# Mutating a nanobody against a Flavobacteriaceae DUF1569 domain-containing protein

Target, the DUF1569 domain-containing protein: MPYPSIFEVATLAENKKRLDQLTPKTSPLWGKMSSAQMLAHLNKTYDTSRGKIRIEMDPFMHFFIKTFLKKTIVGNKPYPKNAKTNPYYLVTEIKDFEEEKSKLLQNMQWAFEKGSDYFEGRLTRSFGHLTAKEWSNLFQKHLDHHFQQFGV

Starting nanobody, numbered sequentially rather than by an antibody scheme: QVQLQQSGGGLVQAGGSLRLSCAASGRTDGIQIMGWFRQAPGKEREFVGGINLNDGITTYADSVRGRFTISRDDAKATVYLQMNSLKPEDTAVYYCATEGVRPGPTTIRMYPIWGQGTQVTVSS

Structure prediction before any mutation:
């Protein structure tokens, strides 16, 4: 099943509804992240796309990541169940739940307001140029995966 | 803090087969990709094939497609390269690789973690 577009109001509303079910004490069904750390992890994906975090990688690693991970991350299939945390965005420090939730709401709204025309053809450090659909999948699949991780 | 230990390799006649092993140790719970590269004398290190450890999907360089097969044993954190129908041009040092990550507040560094290398020599 294809993922819904992050550029549609219905998708944004559903993602906000899922986020509102999360609490500081919600435990993951797998893995070791707290709910606040998971939200910070999601926010790093947005921070990277907005240029706030640089990714530096060796050319061998760039080829490796693009060849093997691109389809998993931007393709139409869901992440495999219990997929390992993306090492680009590992979060281990203590995080403030309400702060990270507020940031995620702002980031989801930002991507929605920018729209598909803004994202079409934009370059990523890890995967090259992406279509708007691939950008939508990148964000939506990542949200869906971690919301499922936390039972929301 | 992942380490890769290779085994296998050696001398084989053209048309023969070998299997290489790459065992990961240390903090292996975050690795998502295992791959194989090779380097012939005087040449650049080149991609041979790899596997996405999350879904098991493999990809191969055109020069080895149909002859080489990658498999894994998750319990041993080990990936294998089965090399069949070997040709003299497959002669090289073979390296396995996985991703290393150095996180930071404003920069994330991604770098390859290499195994020690295994010589494969295919005689005509």
């Amino acid at each position: 099943m294809p993922y819904p577009s992050i550029f549609e109001v219905a998708t944004l509303a559903e993602n906000k509804k899922r986020l509102d079910q999360l609490t500081p004490k919600t435990s993951p069904l797998w893995g070791k992240m707290s709910s606040a750390q998971m939200l910070a992890h999601l926010n790093k994906t947005y921070d990277t796309s907005r240029g706030k975090i640089r990714i530096e990688m060796d050319p061998f690693m760039h080829f490796f990541i693009k060849t093997f991970l691109k389809k998993t991350i931007v393709g139409n299939k869901p992440y495999p169940k219990n997929a390992k945390t993306n090492p680009y965005y590992l979060v281990t420090e203590i995080k403030d739940f309400e702060e990270e939730k507020s940031k995620l709401l702002q980031n989801m709204q930002w991507a929605f307001e920018k729209g598909s025309d803004y994202f079409e053809g934009r370059l990523t450090r890890s995967f090259g140029h992406l279509t708007a659909k691939e950008w939508s999948n990148l964000f939506q699949k990542h949200l869906d995966h971690h919301f499922q991780q936390f039972g929301v | 803090q992942v380490q890769l230990q290779q085994s296998g390799g050696g001398l084989v006649q053209a048309g023969g087969s070998l299997r290489l092993s790459c065992a990961a140790s240390g903090r292996t719970d975050g690795i998502q990709i295992m791959g194989w590269f090779r380097q012939a004398p005087g040449k650049e290190r080149e991609f041979v094939g790899g596997i996405n450890l999350n879904d098991g999907i493999t990809t191969y360089a055109d020069s080895v497609r149909g002859r080489f097969t990658i498999s894994r044993d998750d319990a041993k954190a080990t990936v294998y390269l089965q090399m069949n129908s070997l040709k003299p041009e497959d002669t090289a040092v073979y390296y396995c690789a996985t991703e290393g990550v150095r996180p930071g507040p404003t920069t994330i560094r991604m770098y390859p973690i290499w195994g020690q290398g295994t010589q494969v020599t295919v005689s005509s």

All structures and binding outcomes here come from computation, not measurement.

## 1. G30F+E99D+P112L

In the nanobody's CDR1, G30 only grazes the target, while in CDR3, E99 rests on target M61 and P112 on target D58 and M61. This mutant is predicted to bind more tightly than the start and is carried forward.

F30 reaches target P87 and L90, and D99 keeps the M61 contact. L112 lies against the target's helical F60, M61 and F64, with its backbone hydrogen-bonded to D58. Covering more hydrophobic surface probably helps, though no single mutation can take the credit.

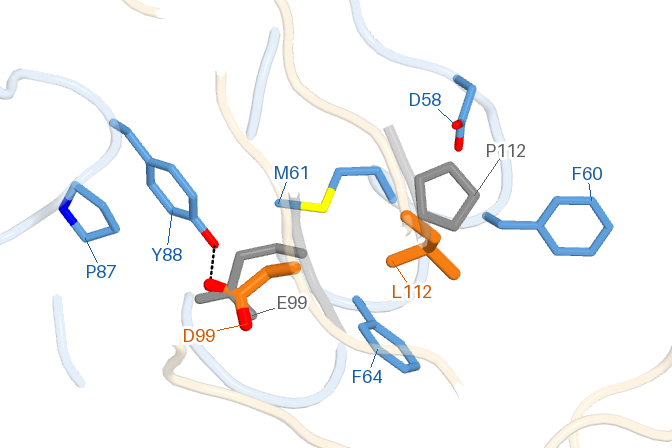
P112L and E99D near target D58, F60, M61 and F64, with old side chains gray, new ones orange and target residues blue. These views use one predicted model apiece and draw its polar contacts as dashes; a bond that most other predictions lack is treated as absent in the text.

## 2. D55T+Y111D

CDR2's D55 brushes target T72, and CDR3's Y111 brushes target D58 and M61. Predicted binding tightens, so both mutations stay.

T55 remains peripheral. D111 hydrogen-bonds to the backbone of target D58, which may outweigh bringing like charges together. Nanobody Q32 and N54 also gain contact with target K84.

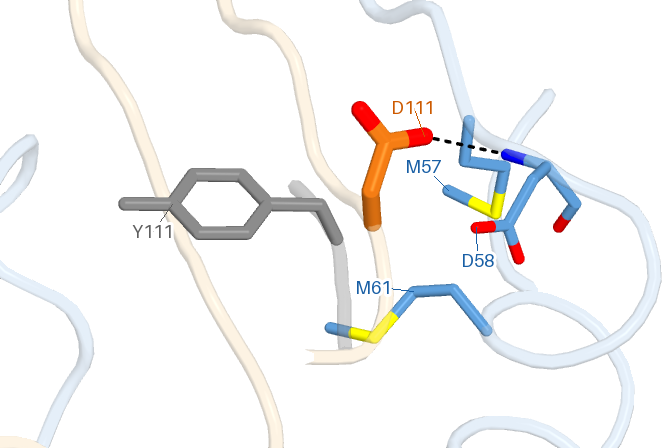
Y111D beside target M57, D58 and M61.

## 3. G35L+G100L+R109G

Nanobody G35 and G100 have marginal contact with target F64 and M61, respectively, and R109 forms a salt bridge with target E56. The mutant is predicted to bind far more weakly than the best design so far and is dropped.

No reliable pose emerges, so contacts cannot explain the result. Crowding at the former glycines and losing the salt bridge are both plausible causes.

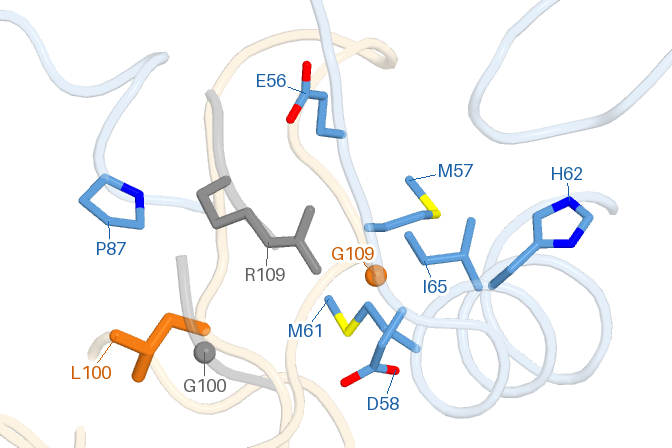
R109G and G100L overlaid on the earlier design's pose, near target E56, M57 and M61.

## 4. G35L+N52L+V101S

Nanobody G35 sits near target F64, N52 hydrogen-bonds to the backbone of target F68, and V101 leans on target N86 and P87. Much weaker binding is predicted, and nothing is kept.

L35 and L52 both reach target F64, but the hydrogen bond is gone and S101 gives up valine's loop contacts. The added hydrophobic contact apparently cannot cover those losses.

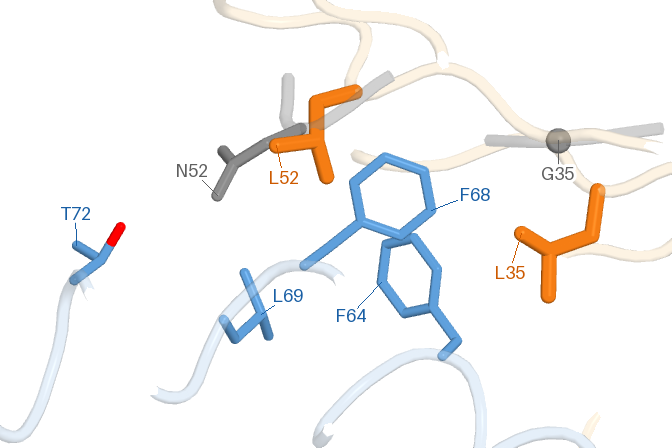
N52L and G35L with target F64, F68, L69 and T72.

## 5. P103Y+T107Y

In CDR3, P103 lies against target P87 and Y88, and T107 against target R54 and E56. With both tyrosines, the nanobody is predicted to bind more tightly and becomes the best design so far.

Y103 keeps the same partners, while Y107 only skims target I53 and R54. A broader ring against P87 and Y88 is a likely explanation, although neither mutation is tested alone.

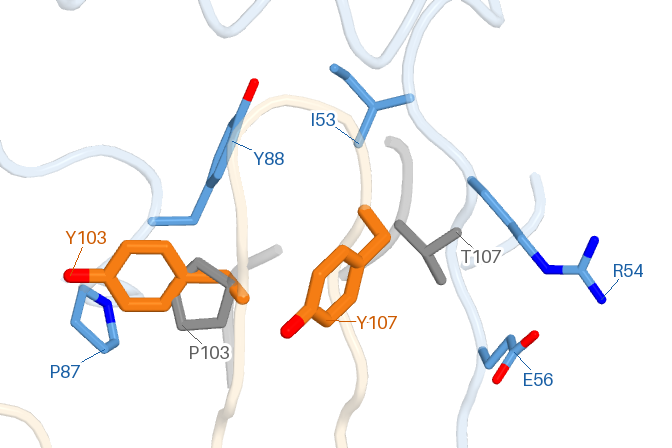
P103Y and T107Y near target R54, E56, P87 and Y88.

## 6. V101Y+L112Y

Nanobody V101 touches target N86 and P87, and L112 sits among target F60, M61 and F64. Predicted binding is far weaker, so both original residues stay.

The tyrosines retain those contacts, and Y112 adds a hydrogen bond to the F60 backbone. However, nanobody F47 and A97 lose target F64, suggesting that the extra bulk displaces neighboring residues from the helix.

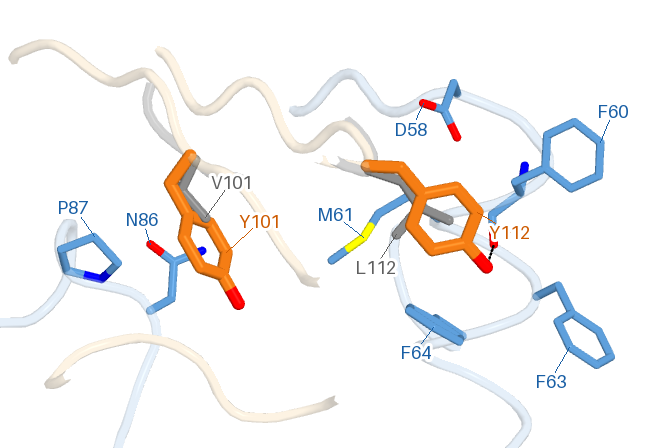
L112Y and V101Y with target F60, M61, F64, N86 and P87.

## 7. Y103P+P105E+D111S

Within CDR3, Y103 covers target P87 and Y88, P105 grazes target I53, and D111 bonds to the target's D58 backbone. This combination is predicted to bind more weakly and is set aside.

P103 still meets the same partners and E105 remains marginal. S111 removes the like-charge pairing but also the hydrogen bond. Losing that bond or the tyrosine ring could account for the decline.

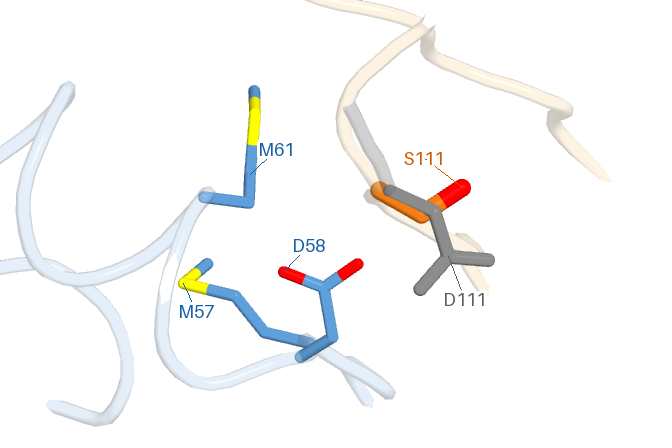
D111S next to target M57, D58 and M61.

## 8. F30I+Q32N+D111S

Nanobody F30 contacts target P87 and L90, Q32 spans target L69, K84 and T85, and D111 bonds to target D58. The prediction is much weaker binding, leaving the best design so far unchanged.

I30 holds only P87, N32 holds only K84, and S111 again lacks the hydrogen bond. The smaller side chains seem to lack the necessary reach.

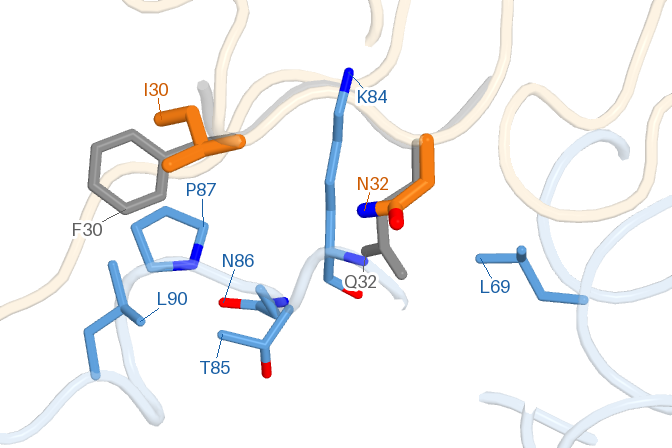
Q32N and F30I with target L69, K84, T85, P87 and L90.

## 9. D29V+I57L+T106V

Nanobody D29 and I57 lightly touch target K84 and F68, respectively, while T106 pairs backbone to backbone with target R54. The mutant is predicted to bind more weakly and is not kept.

V29 and L57 stay peripheral, and V106 preserves the backbone bond. The contacts offer no clear explanation.

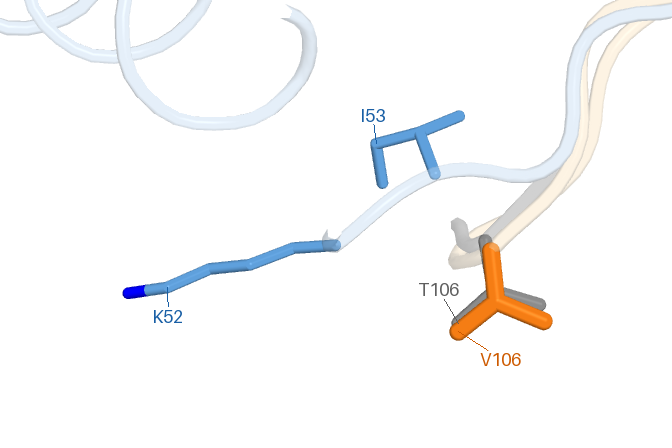
T106V beside target K52 and I53.

## 10. F30G+M110F

Nanobody F30 rests on target P87 and L90. M110 nestles against target M57, M61 and I65 while pairing with the E56 and D58 backbones. Predicted binding weakens sharply, and the pair is discarded.

G30 loses both of phenylalanine's partners. F110 keeps the backbone bonds but trades target I65 for I55, which nanobody I108 no longer touches. An uncovered loop patch, a poorly fitting ring at 110, or both may be responsible.

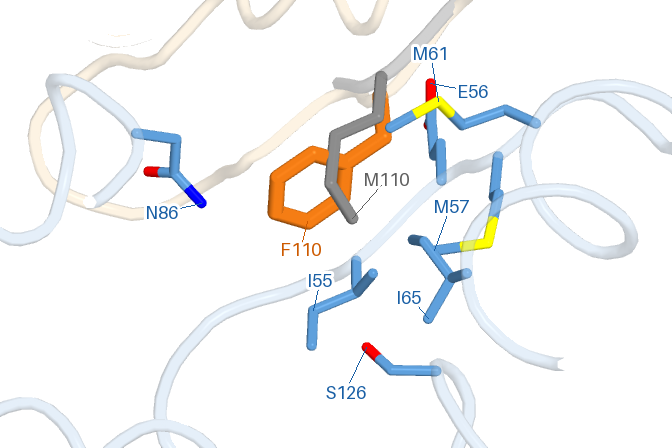
M110F among target I55, M57, M61 and I65.

## 11. I33N+N52Q

Nanobody I33 sits against target F64, F68 and L69, and N52 bonds to the F68 backbone. This mutant is predicted to bind far more weakly, so neither mutation stays.

Q52 keeps that bond and adds one to target T72. But N33 loses L69, nanobody Q32 loses target L69 and T85, and nanobody N54 loses its bond to target K84. A polar amide probably suits this hydrophobic helix face poorly, though the longer Q52 may also disturb its neighbors.

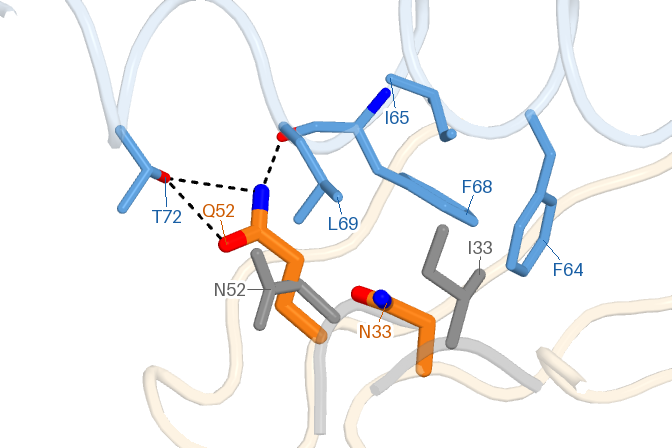
I33N and N52Q with target F64, F68, L69 and T72.

## 12. G35N+T55P+R109F

Nanobody G35 skims target F64, T55 skims target T72 and P80, and R109 pairs with the charge of target E56. Binding is predicted to be much weaker, and the mutant is dropped.

The complex cannot be modelled confidently. Filling the space at 35, constraining CDR2 with proline and removing the salt bridge are all possible causes.

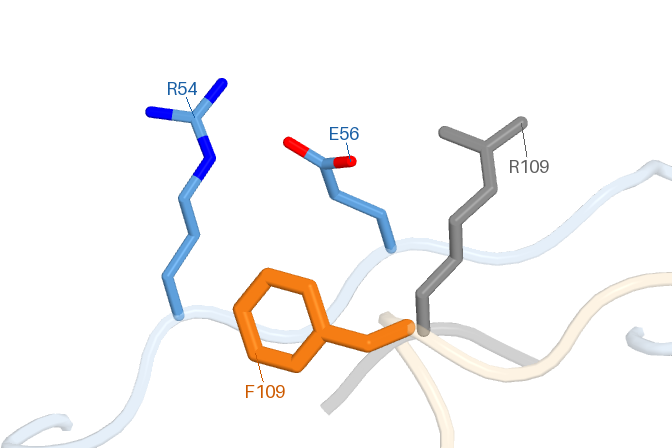
R109F placed on the earlier design's pose, beside target R54 and E56.

## 13. I31G+V101F+Y103L

Nanobody I31 grazes target K84, V101 meets target N86 and P87, and Y103 meets target P87 and Y88. Weaker predicted binding leaves the best design so far in place.

F101 additionally reaches target M61, and L103 keeps tyrosine's partners. CDR1 appears to shift: D29 and the F30 backbone engage target K84, but F30 leaves target P87 and L90. Nanobody F47 also loses target F64. The new polar contacts may not repay the lost hydrophobic ones.

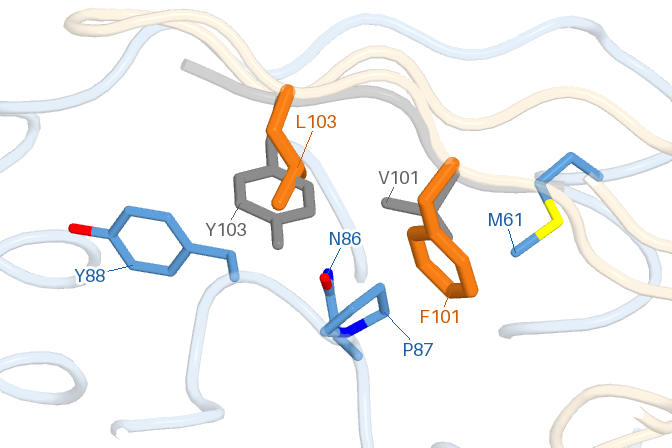
V101F and Y103L near target M61, N86, P87 and Y88.

## 14. G35N+Y103K

Nanobody G35 lies just within reach of target F64, and Y103 rests on target P87 and Y88. The mutant is predicted to bind far more weakly and is rejected.

There is no trustworthy pose to inspect. Lysine may suit that nonpolar patch poorly, but every mutant replacing G35 has fared much worse, suggesting little room for a side chain there.

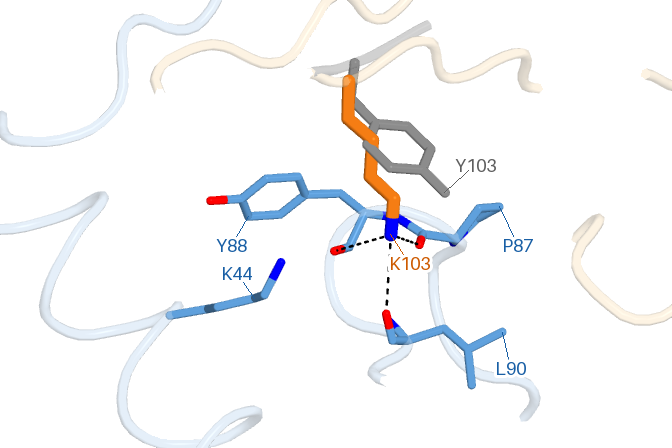
Y103K with target K44, P87, Y88 and L90.

## 15. Q32N+Y107K+L112A

Nanobody Q32 contacts target L69, K84 and T85, Y107 brushes target I53 and R54, and L112 contacts target F60, M61 and F64. Predicted binding is much weaker, so these mutations are left out.

K107 gains a salt bridge to target E56, albeit near the positive R54. N32 retains only faint contact, and A112 keeps just its backbone bond to target D58. Lost packing likely outweighs the new charge pair.

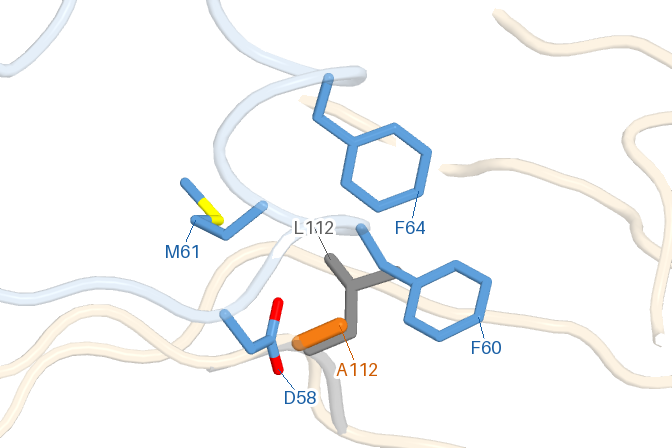
L112A beside target D58, F60, M61 and F64.

## The best design and what the target wants

Mutant 5 is the best overall, carrying G30F+D55T+E99D+P103Y+T107Y+Y111D+P112L. It is predicted to bind far more tightly than the start, with a confidently modelled interface.

Final sequence: QVQLQQSGGGLVQAGGSLRLSCAASGRTDFIQIMGWFRQAPGKEREFVGGINLNTGITTYADSVRGRFTISRDDAKATVYLQMNSLKPEDTAVYYCATDGVRYGPTYIRMDLIWGQGTQVTVSS

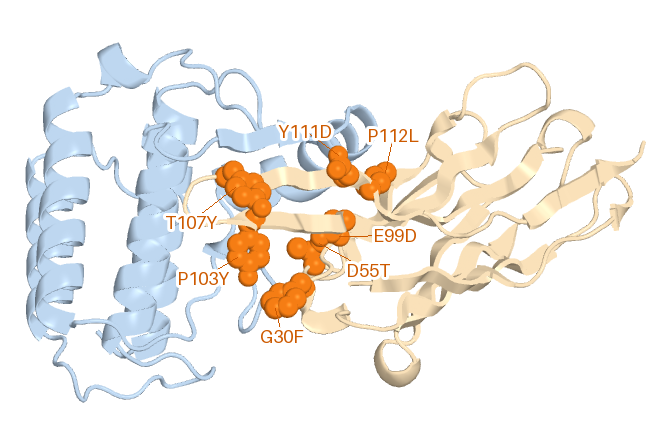
The whole final complex, with the target pale blue, the nanobody pale orange and side chains that differ from the start as orange spheres.

Because the mutations come in groups, preferences at individual positions are inferences. Against the target's hydrophobic helical surface, F60 to L69, the predictions favor aliphatic I33 and L112 on the nanobody, supported by framework F37, F47 and W114, with glycine at 35 and a hydrogen-bonding N52.

Along target R54 to D58, they favor backbone pairing through nanobody T106, I108 and M110, a positive R109 opposite target E56, and a hydrogen bond from D111. Around target K84 to L90, they favor aromatic rings at nanobody positions 30 and 103, glutamine's reach at 32 and a compact valine at 101.

The predictions argue against adding a side chain at 35, making 33 polar, removing the charge at 109, or making 101 or 112 much larger or smaller. They also discourage trading existing hydrophobic packing for an extra hydrogen bond or salt bridge.